# Nanobody variants against an IS110-like transposase domain

The target was a transposase IS110-like N-terminal domain-containing protein from an Alphaproteobacteria bacterium.

Target sequence: MTMNFIGCDIGKKVLDVYYREKIVKFENKKEGIQKLIAHGKKVEKARIILEPTGGYERSLMRECAAHALLVSCVNPFYVRNFARSKRSCKNR

Starting nanobody, numbered sequentially along the chain: QVQLQESGGGLVQAGGSLRLSCAVSGIIASRYYTYWYRQAPGKQRELVAIIEDDGDTNYADSAKGRFTISRDNTKNTVYLQMDNLKPEDTAVYYCNAGRDVNDYWGQGTQVTVSS

Computed backbone of the complex, before any changes:
Amino acid sequence: MTMNFIGCDIGKKVLDVYYREKIVKFENKKEGIQKLIAHGKKVEKARIILEPTGGYERSLMRECAAHALLVSCVNPFYVRNFARSKRSCKNR
Amino acid sequence: QVQLQESGGGLVQAGGSLRLSCAVSGIIASRYYTYWYRQAPGKQRELVAIIEDDGDTNYADSAKGRFTISRDNTKNTVYLQMDNLKPEDTAVYYCNAGRDVNDYWGQGTQVTVSS
């Protein structure tokens, strides 16, 4: 089974989304997150890949979970702390 | 100066059709993703349809099979064809062009579907 990864750089005001070989920018608020989710769900077996940015990723992660769009956090501390916490940056 | 101007809204009976237009000036519409949103009274604005810069399209579940988004590059205009309209489709419809942080919004056009 092959997952199709969508890279996302999370900023305070802007989401930089690596989609279809280009960077597309969406606002880090409700409407912009709706755009990201709609584009992501078009991709078969999509998984969002992001790094945490001090909490600015929380709204996106919450909305992805609500719309059944998978998210993985890539964080050096995640690898180091995996045995201690399985909830850090995890999205079902 | 970038302007998006929606038109084509109105009153229509359930089962009817309307075609909304989003006339774009100041930018080349085919270089942006164009979105239709709608907002019913007392509800949050919701995404309805997308047309990408390459013409690829995407629809919300509530619109699939009934709505068709399209673009005429010679007129720099994006359309939303709405068929088999239902009272639940009653809303103000907004056109949005975005790809960068600088999103552009129209003022909206009212669609009212009576039973």

All structures and binding outcomes described here were predicted from models of the complex, and none was measured.

## 1. p.Asn58Tyr

The binder's Asn58, in CDR2, hydrogen-bonded to the backbone of target Ala38 and lay against Lys42. With tyrosine there, the variant came out far behind the starting design in the prediction. It could not be placed reliably on the target. Losing the hydrogen bond may have mattered in this background.

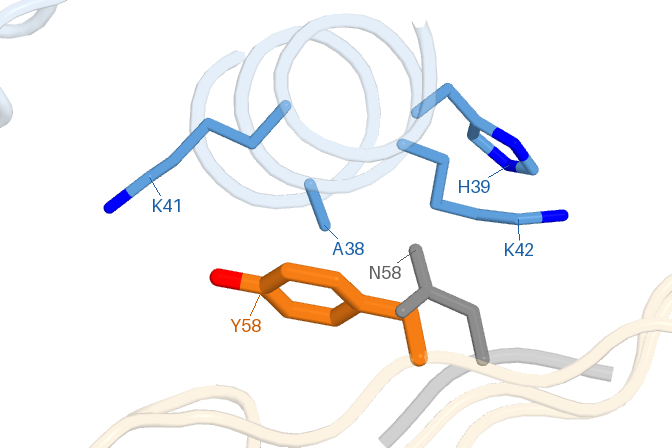
p.Asn58Tyr near target Ala38, His39, Lys41 and Lys42, with the old side chain gray, the new one orange and target residues blue. The close-ups each come from a single predicted structure, whose polar contacts are dashed; the text follows the consensus of the predictions, so the two can differ.

## 2. p.Tyr33Phe/p.Thr34Ala/p.Asn102Glu

In CDR1, Tyr33 rested against target Val24 and His39, while neither Thr34 nor CDR3's Asn102 made steady contact. The prediction put this variant behind the start.

Phe33 kept the same partners, and Ala34 and Glu102 remained uninvolved. Elsewhere, binder Arg45 and Glu52 gained salt bridges and Ile50 reached target Ala38, but framework Tyr37 lost its hold on target Glu31 and Lys35. That loss may have outweighed the gains, though no single replacement could be blamed.

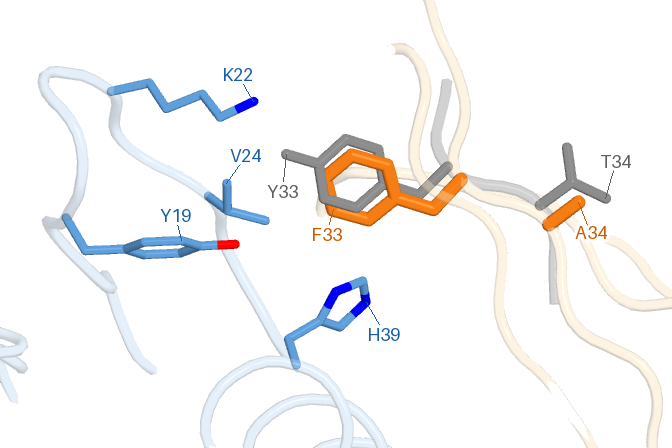
p.Tyr33Phe/p.Thr34Ala, shown with target Tyr19, Lys22, Val24 and His39.

## 3. p.Thr57Ile

Thr57, in CDR2, hydrogen-bonded through its backbone to target Lys42. Isoleucine left the variant far behind in the prediction, without a dependable binding arrangement. Since isoleucine has the same backbone groups, the contacts did not explain this. The larger, nonpolar side chain may have disturbed the local shape of CDR2.

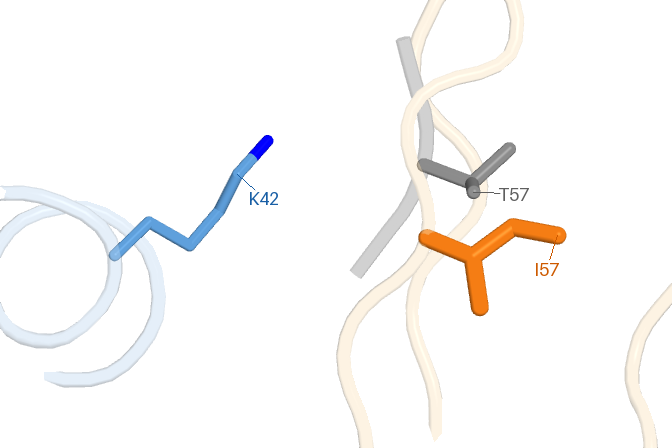
p.Thr57Ile beside target Lys42.

## 4. p.Arg99Ile

Arg99, in CDR3, formed a backbone-to-backbone hydrogen bond with target Lys25, and its positive charge sat near that of target Lys22. The variant finished far behind the start in the prediction, and its position on the target was uncertain. Any relief from charge repulsion was apparently insufficient. Isoleucine, which branches close to the backbone, may have suited the loop poorly.

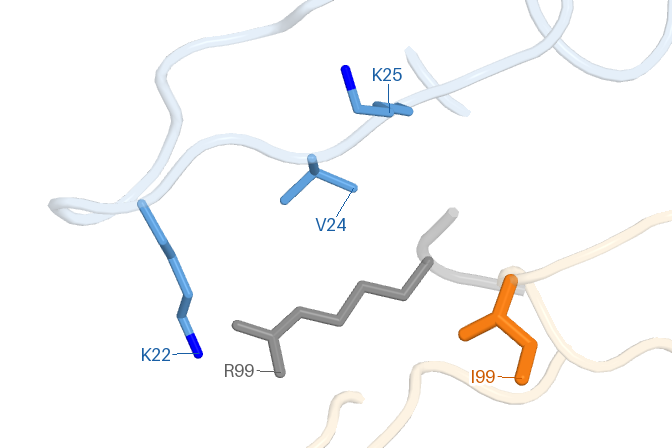
p.Arg99Ile overlaid on the starting pose, with target Lys22, Val24 and Lys25.

## 5. p.Tyr33Phe/p.Asn58Tyr/p.Asp103Thr

Binder Tyr33 contacted target Val24 and His39, and Asn58 engaged Ala38 and Lys42. In CDR3, Asp103 formed a salt bridge with target Lys35 but lay near the like-charged Glu27. This combination came out ahead in the prediction and became the current lead, with all three replacements carried forward.

Phe33 added contact with target Tyr19, Tyr58 lay against Ala38 and Lys42, and Thr103 only grazed Lys35. Binder Asp54 lost its salt bridge to Arg20, and Thr57 its backbone bond to Lys42. Broader aromatic packing and less repulsion from Glu27 may have compensated. Credit could not be divided, but Tyr58 had fared very poorly alone, so its effect evidently depended on the accompanying replacements.

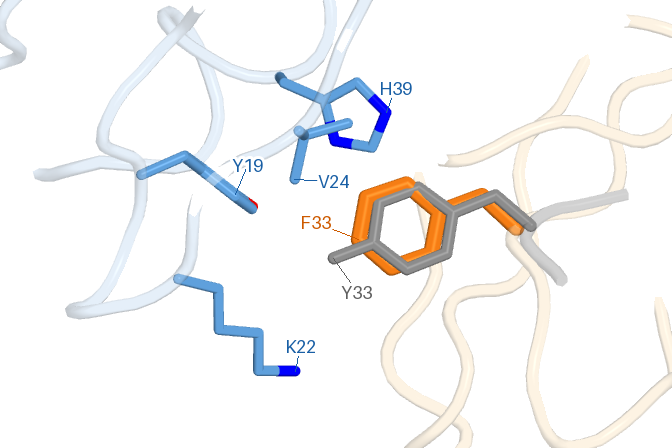
p.Tyr33Phe among target Tyr19, Lys22, Val24 and His39.

## 6. p.Glu52Asp/p.Asp56Trp/p.Asn96Trp

In CDR2, Glu52 hydrogen-bonded to target Tyr19 and His39, and both it and Asp56 formed salt bridges with Arg20 and Lys42. CDR3's Asn96 hydrogen-bonded to target Lys35. The variant fell far behind the current lead in the prediction.

No convincing complex emerged. Shortening one acidic side chain and exchanging two small polar residues for bulky tryptophans could each have disrupted these polar contacts.

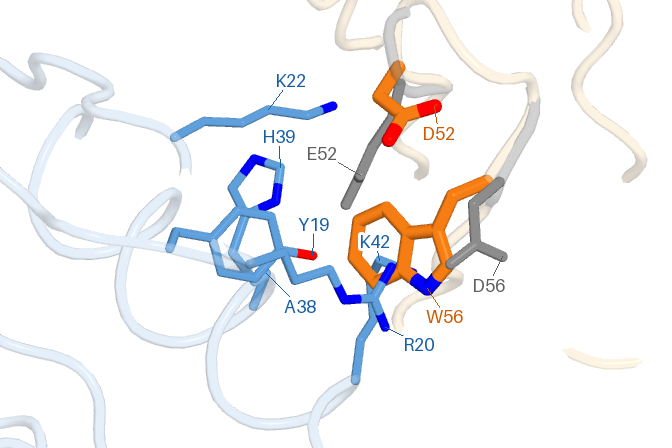
p.Glu52Asp/p.Asp56Trp overlaid on the current lead's pose, with target Tyr19, Arg20, Lys22, Ala38, His39 and Lys42.

## 7. p.Asp56Ser/p.Asp100Asn/p.Asn102Glu

Binder Asp56 paired with target Arg20 and Lys42. In CDR3, Asp100 brushed target Lys25 and Asn102 had no steady partner. In the prediction, this variant came out behind the current lead.

Ser56 and Glu102 made no lasting contact, while Asn100 settled against Lys25. Binder Asp53 and Asp54 picked up salt bridges to Arg20, but perhaps could not substitute for an acid positioned to reach Lys42 as well.

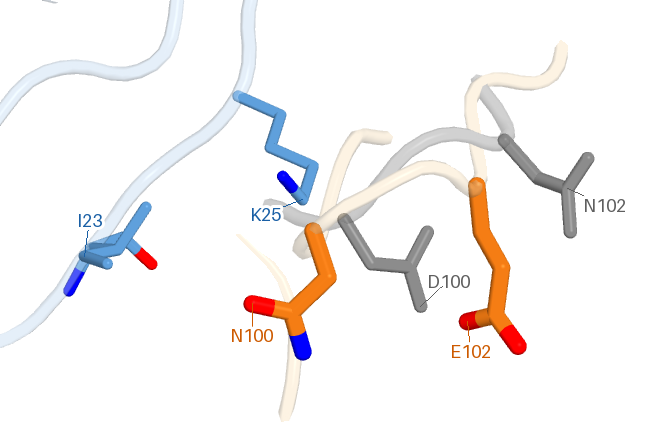
p.Asp100Asn/p.Asn102Glu near target Ile23 and Lys25.

## 8. p.Tyr35Glu/p.Glu52Leu/p.Arg99Lys

CDR1's Tyr35 lay against target Lys35 and His39 and hydrogen-bonded to the histidine. Binder Glu52 engaged Tyr19, Arg20, His39 and Lys42, while Arg99 now only skimmed Val24 and Lys25. The prediction placed the variant far behind the current lead.

Its docking was unresolved. Removing both an aromatic ring and a well-connected carboxylate around His39 seemed a likelier cause than the conservative change to lysine, although none was isolated.

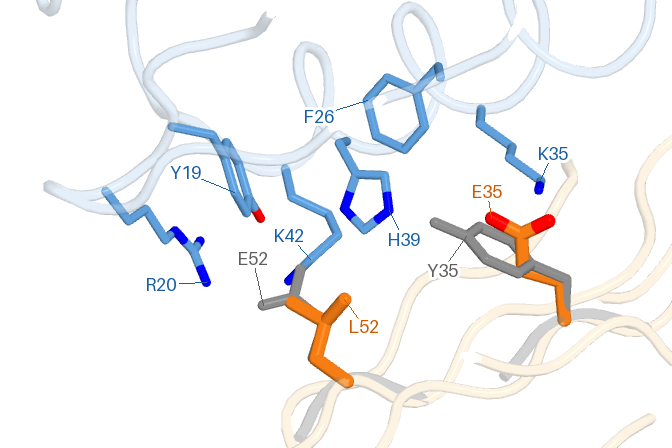
p.Glu52Leu/p.Tyr35Glu overlaid on the current lead's pose, with target Tyr19, Arg20, Phe26, Lys35, His39 and Lys42.

## 9. p.Asp53Tyr

Asp53, in CDR2, formed a salt bridge with target Lys22. Tyrosine sent the variant far behind the current lead in the prediction.

The binder shifted position, and Tyr53 contacted and hydrogen-bonded to target Glu57, outside the original site. Binder Phe33 lost Val24 and framework Trp105 lost Glu31. The bulky ring may have favored another arrangement at the expense of existing packing.

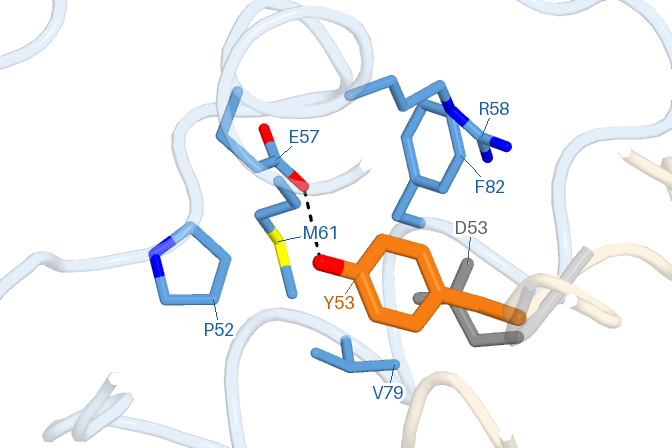
p.Asp53Tyr, with the earlier binder overlaid on the new pose, among target Pro52, Glu57, Arg58, Met61, Val79 and Phe82.

## 10. p.Asp56Pro

Binder Asp56 formed salt bridges to target Arg20, in a loop, and Lys42, in a helix. With proline, the variant came out behind in the prediction.

Pro56 leaned against Arg20 without offering a charge, and binder Asp54 regained its salt bridge to that arginine. Together with variant 7, this suggested that neighboring acids could only partly cover for Asp56.

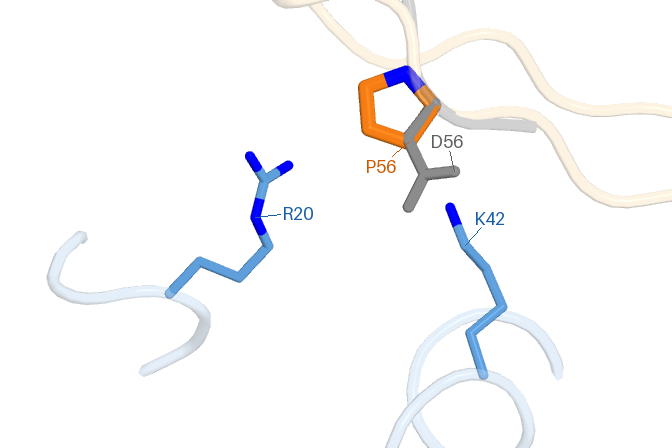
p.Asp56Pro beside target Arg20 and Lys42.

## 11. p.Thr57Ile/p.Tyr58Asn/p.Arg99Glu

Binder Thr57 lightly contacted target Lys42, Tyr58 rested on Ala38 and Lys42, and Arg99 brushed Val24 and Lys25. The variant ended far behind the current lead in the prediction.

The model found no trustworthy placement. Ile57 had already been unfavorable alone and could have accounted for this, so little was learned about restoring Asn58 or reversing the charge at position 99.

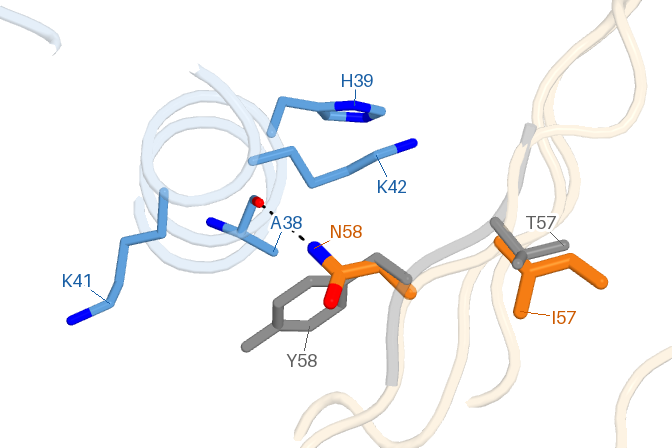
p.Tyr58Asn/p.Thr57Ile near target Ala38, His39, Lys41 and Lys42.

## 12. p.Glu52Tyr

Binder Glu52 hydrogen-bonded to target Tyr19 and His39 while pairing with Arg20 and Lys42. This single replacement came out far behind in the prediction, with no well-defined complex. Tyrosine can form hydrogen bonds, but it is bulkier and lacks the negative charge that probably suited this basic patch.

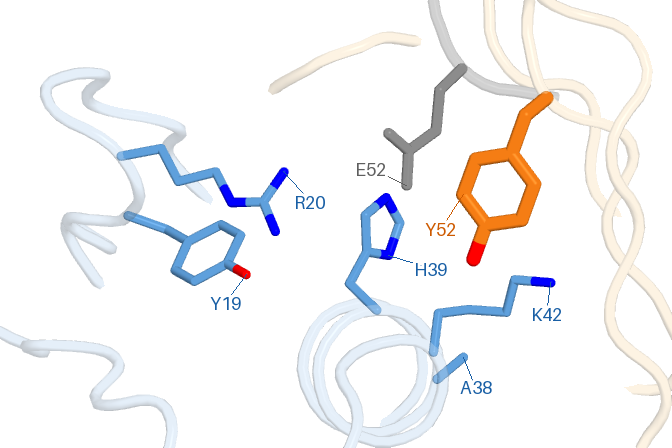
p.Glu52Tyr among target Tyr19, Arg20, Ala38, His39 and Lys42.

## 13. p.Glu52Ile

Isoleucine took the place of the same glutamate, the partner of target Tyr19, Arg20, His39 and Lys42. The prediction again left the variant far behind the current lead, and its placement was unreliable.

A nonpolar side chain could supply neither the hydrogen bonds nor the salt bridges. The position appeared to need glutamate's charge and perhaps its reach, although the shorter aspartate was tried only in combination.

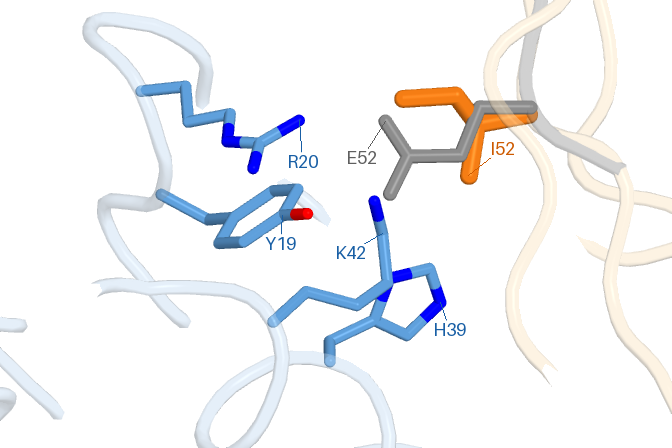
p.Glu52Ile overlaid on the current lead's pose, with target Tyr19, Arg20, His39 and Lys42.

## 14. p.Phe33Leu

The binder's Phe33 nestled against target Tyr19, Val24 and His39. Leucine put the variant far behind in the prediction, and no clear binding mode was found. Although still hydrophobic, leucine probably could not reproduce the broad, flat surface that the ring presented to these residues.

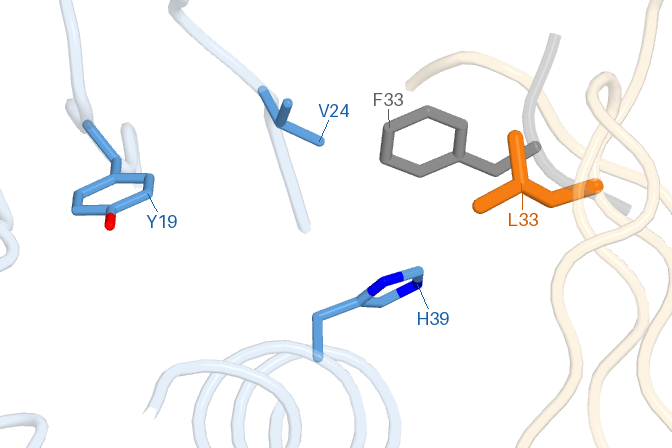
p.Phe33Leu among target Tyr19, Val24 and His39.

## 15. p.Asp56Ser/p.Thr57Ile/p.Asp100Asn

Binder Asp56 paired with target Arg20 and Lys42, while Thr57 and Asp100 made glancing contact with Lys42 and Lys25, respectively. This set came out far behind the current lead in the prediction.

Ser56 hydrogen-bonded to Lys42, Ile57 and Asn100 remained marginal, and binder Asp53 and Asp54 again engaged Arg20. The setback was larger than in variant 7, which carried Glu102 instead of Ile57. That was consistent with a cost for Ile57, though the contacts did not reveal why.

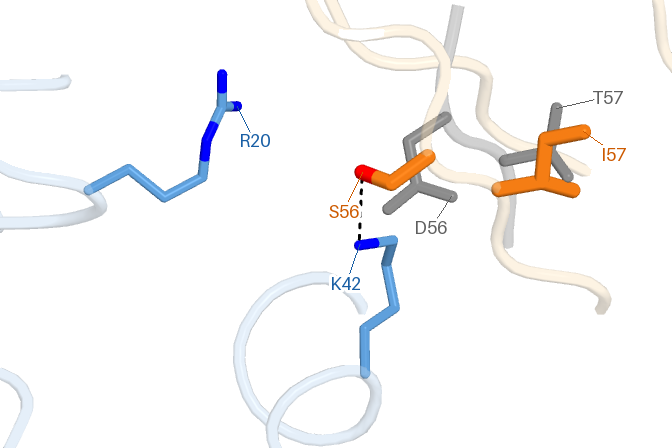
p.Asp56Ser/p.Thr57Ile beside target Arg20 and Lys42.

## 16. p.Phe33Asp

Here aspartate replaced the binder ring that lay against target Tyr19, Val24 and His39. The result was far behind the current lead in the prediction, without a credible docked structure. Despite the basic residues nearby, this spot seemed to call for aromatic surface, which a short, charged side chain could not provide.

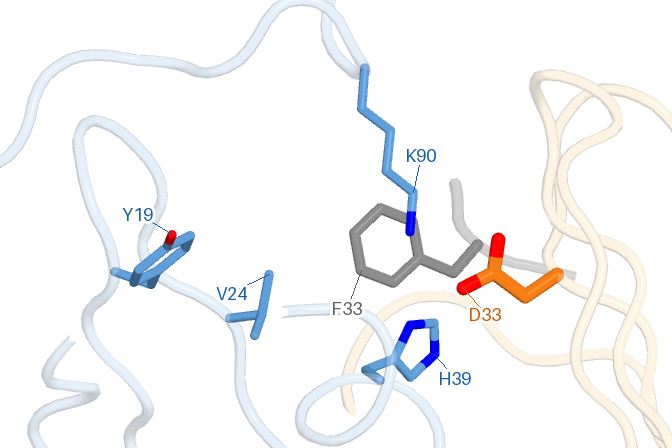
p.Phe33Asp, shown with target Tyr19, Val24, His39 and Lys90.

## 17. p.Ile50His

Ile50, in CDR2, made nonpolar contact with target His39. The histidine variant came out far ahead in the prediction and became the current lead, adding His50 to the replacements carried forward.

His50 lay against target Ala38 and His39 and hydrogen-bonded to His39 and Lys42. Framework Leu47 also gained a backbone hydrogen bond to target Gln34, while Phe33 lost Val24 and Asp53 lost its salt bridge to Lys22. The imidazole ring probably suited this partly polar helix face because it retained packing while adding hydrogen bonds that isoleucine's side chain could not make.

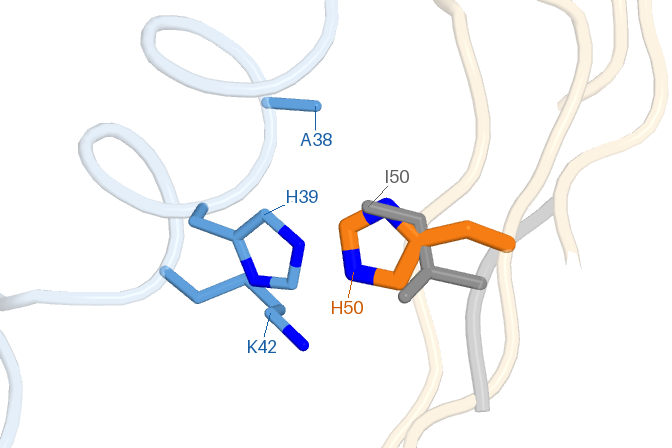
p.Ile50His against target Ala38, His39 and Lys42.

## 18. p.Asp56Ser/p.Asp100Asn/p.Val101Ile

In the current lead, Asp56 paired with target Arg20 and Lys42, and Asp100 lay against Lys25 and hydrogen-bonded to its backbone. CDR3's Val101 fitted against target strand residues Val14, Lys25, Phe26 and Glu27. The variant dropped far behind in the prediction.

Ser56 offered only a hydrogen bond to Lys42, Asn100 scarcely reached Lys25, and Ile101 kept just Val14 and Glu27. Binder Arg99 also came near the like-charged target Lys22. Lost charge pairing and a looser CDR3 fit probably both contributed.

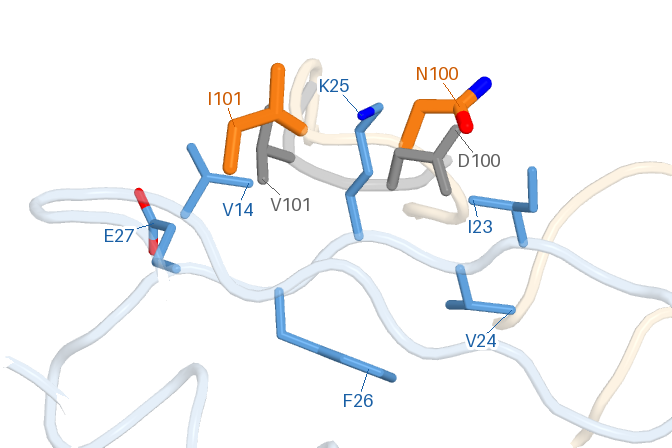
p.Val101Ile/p.Asp100Asn along target Val14, Ile23, Val24, Lys25, Phe26 and Glu27.

## 19. p.Phe33Leu

With His50 present, binder Phe33 rested against target His39 alone. The leucine variant came out behind the current lead in the prediction, by a smaller margin than in variant 14.

Leu33 made only faint contact with His39. Binder His50 lost its hydrogen bond to that residue, and Glu52 lost contact with target Tyr19. The ring at position 33 therefore seemed to help hold its neighbors in place.

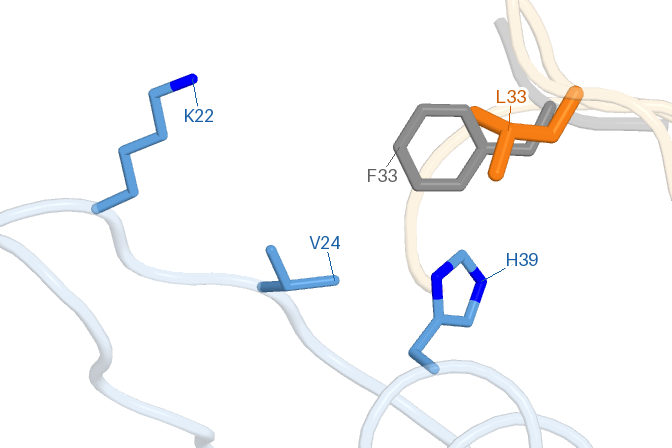
p.Phe33Leu near target Lys22, Val24 and His39.

## The best design

Variant 17 was the best overall, carrying p.Tyr33Phe/p.Ile50His/p.Asn58Tyr/p.Asp103Thr. It came out far ahead of the start in the prediction, with a confidently modeled interface.

Final sequence: QVQLQESGGGLVQAGGSLRLSCAVSGIIASRYFTYWYRQAPGKQRELVAHIEDDGDTYYADSAKGRFTISRDNTKNTVYLQMDNLKPEDTAVYYCNAGRDVNTYWGQGTQVTVSS

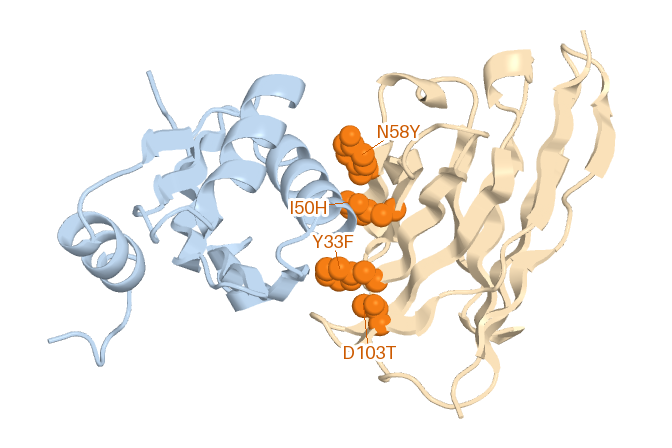
The whole final complex, with the target pale blue, the binder pale orange and side chains that differ from the start as orange spheres.

## What this target wants from a binder

The predictions favored a mix of rings and polar groups around target His39. Binder His50 supplied packing and hydrogen bonds and gave the clearest single gain, supported by aromatic Phe33 and Tyr35. Tyr58 covered target Ala38 and Lys42, but was favored only alongside Phe33 and Thr103.

Target Arg20 and Lys42 were best matched by acids at binder positions 52 and 56, with Glu52 also hydrogen-bonding to Tyr19 and His39. In CDR3, Asp100 and the compact Val101 fitted the target's strands, and Asn96 bonded to Lys35. Framework Tyr37, Gln44, Arg45, Leu47 and Trp105 engaged the target helix from Lys30 to Lys35, though they were never varied.

The predictions argued against removing the ring at binder position 33, neutralizing 52 or 56, putting tyrosine at 53, or putting isoleucine at 57 or 99. Salt bridges gained elsewhere did not rescue the loss of Asp56. The favored design kept its well-placed acids and added hydrogen bonding where the binder already met the helix.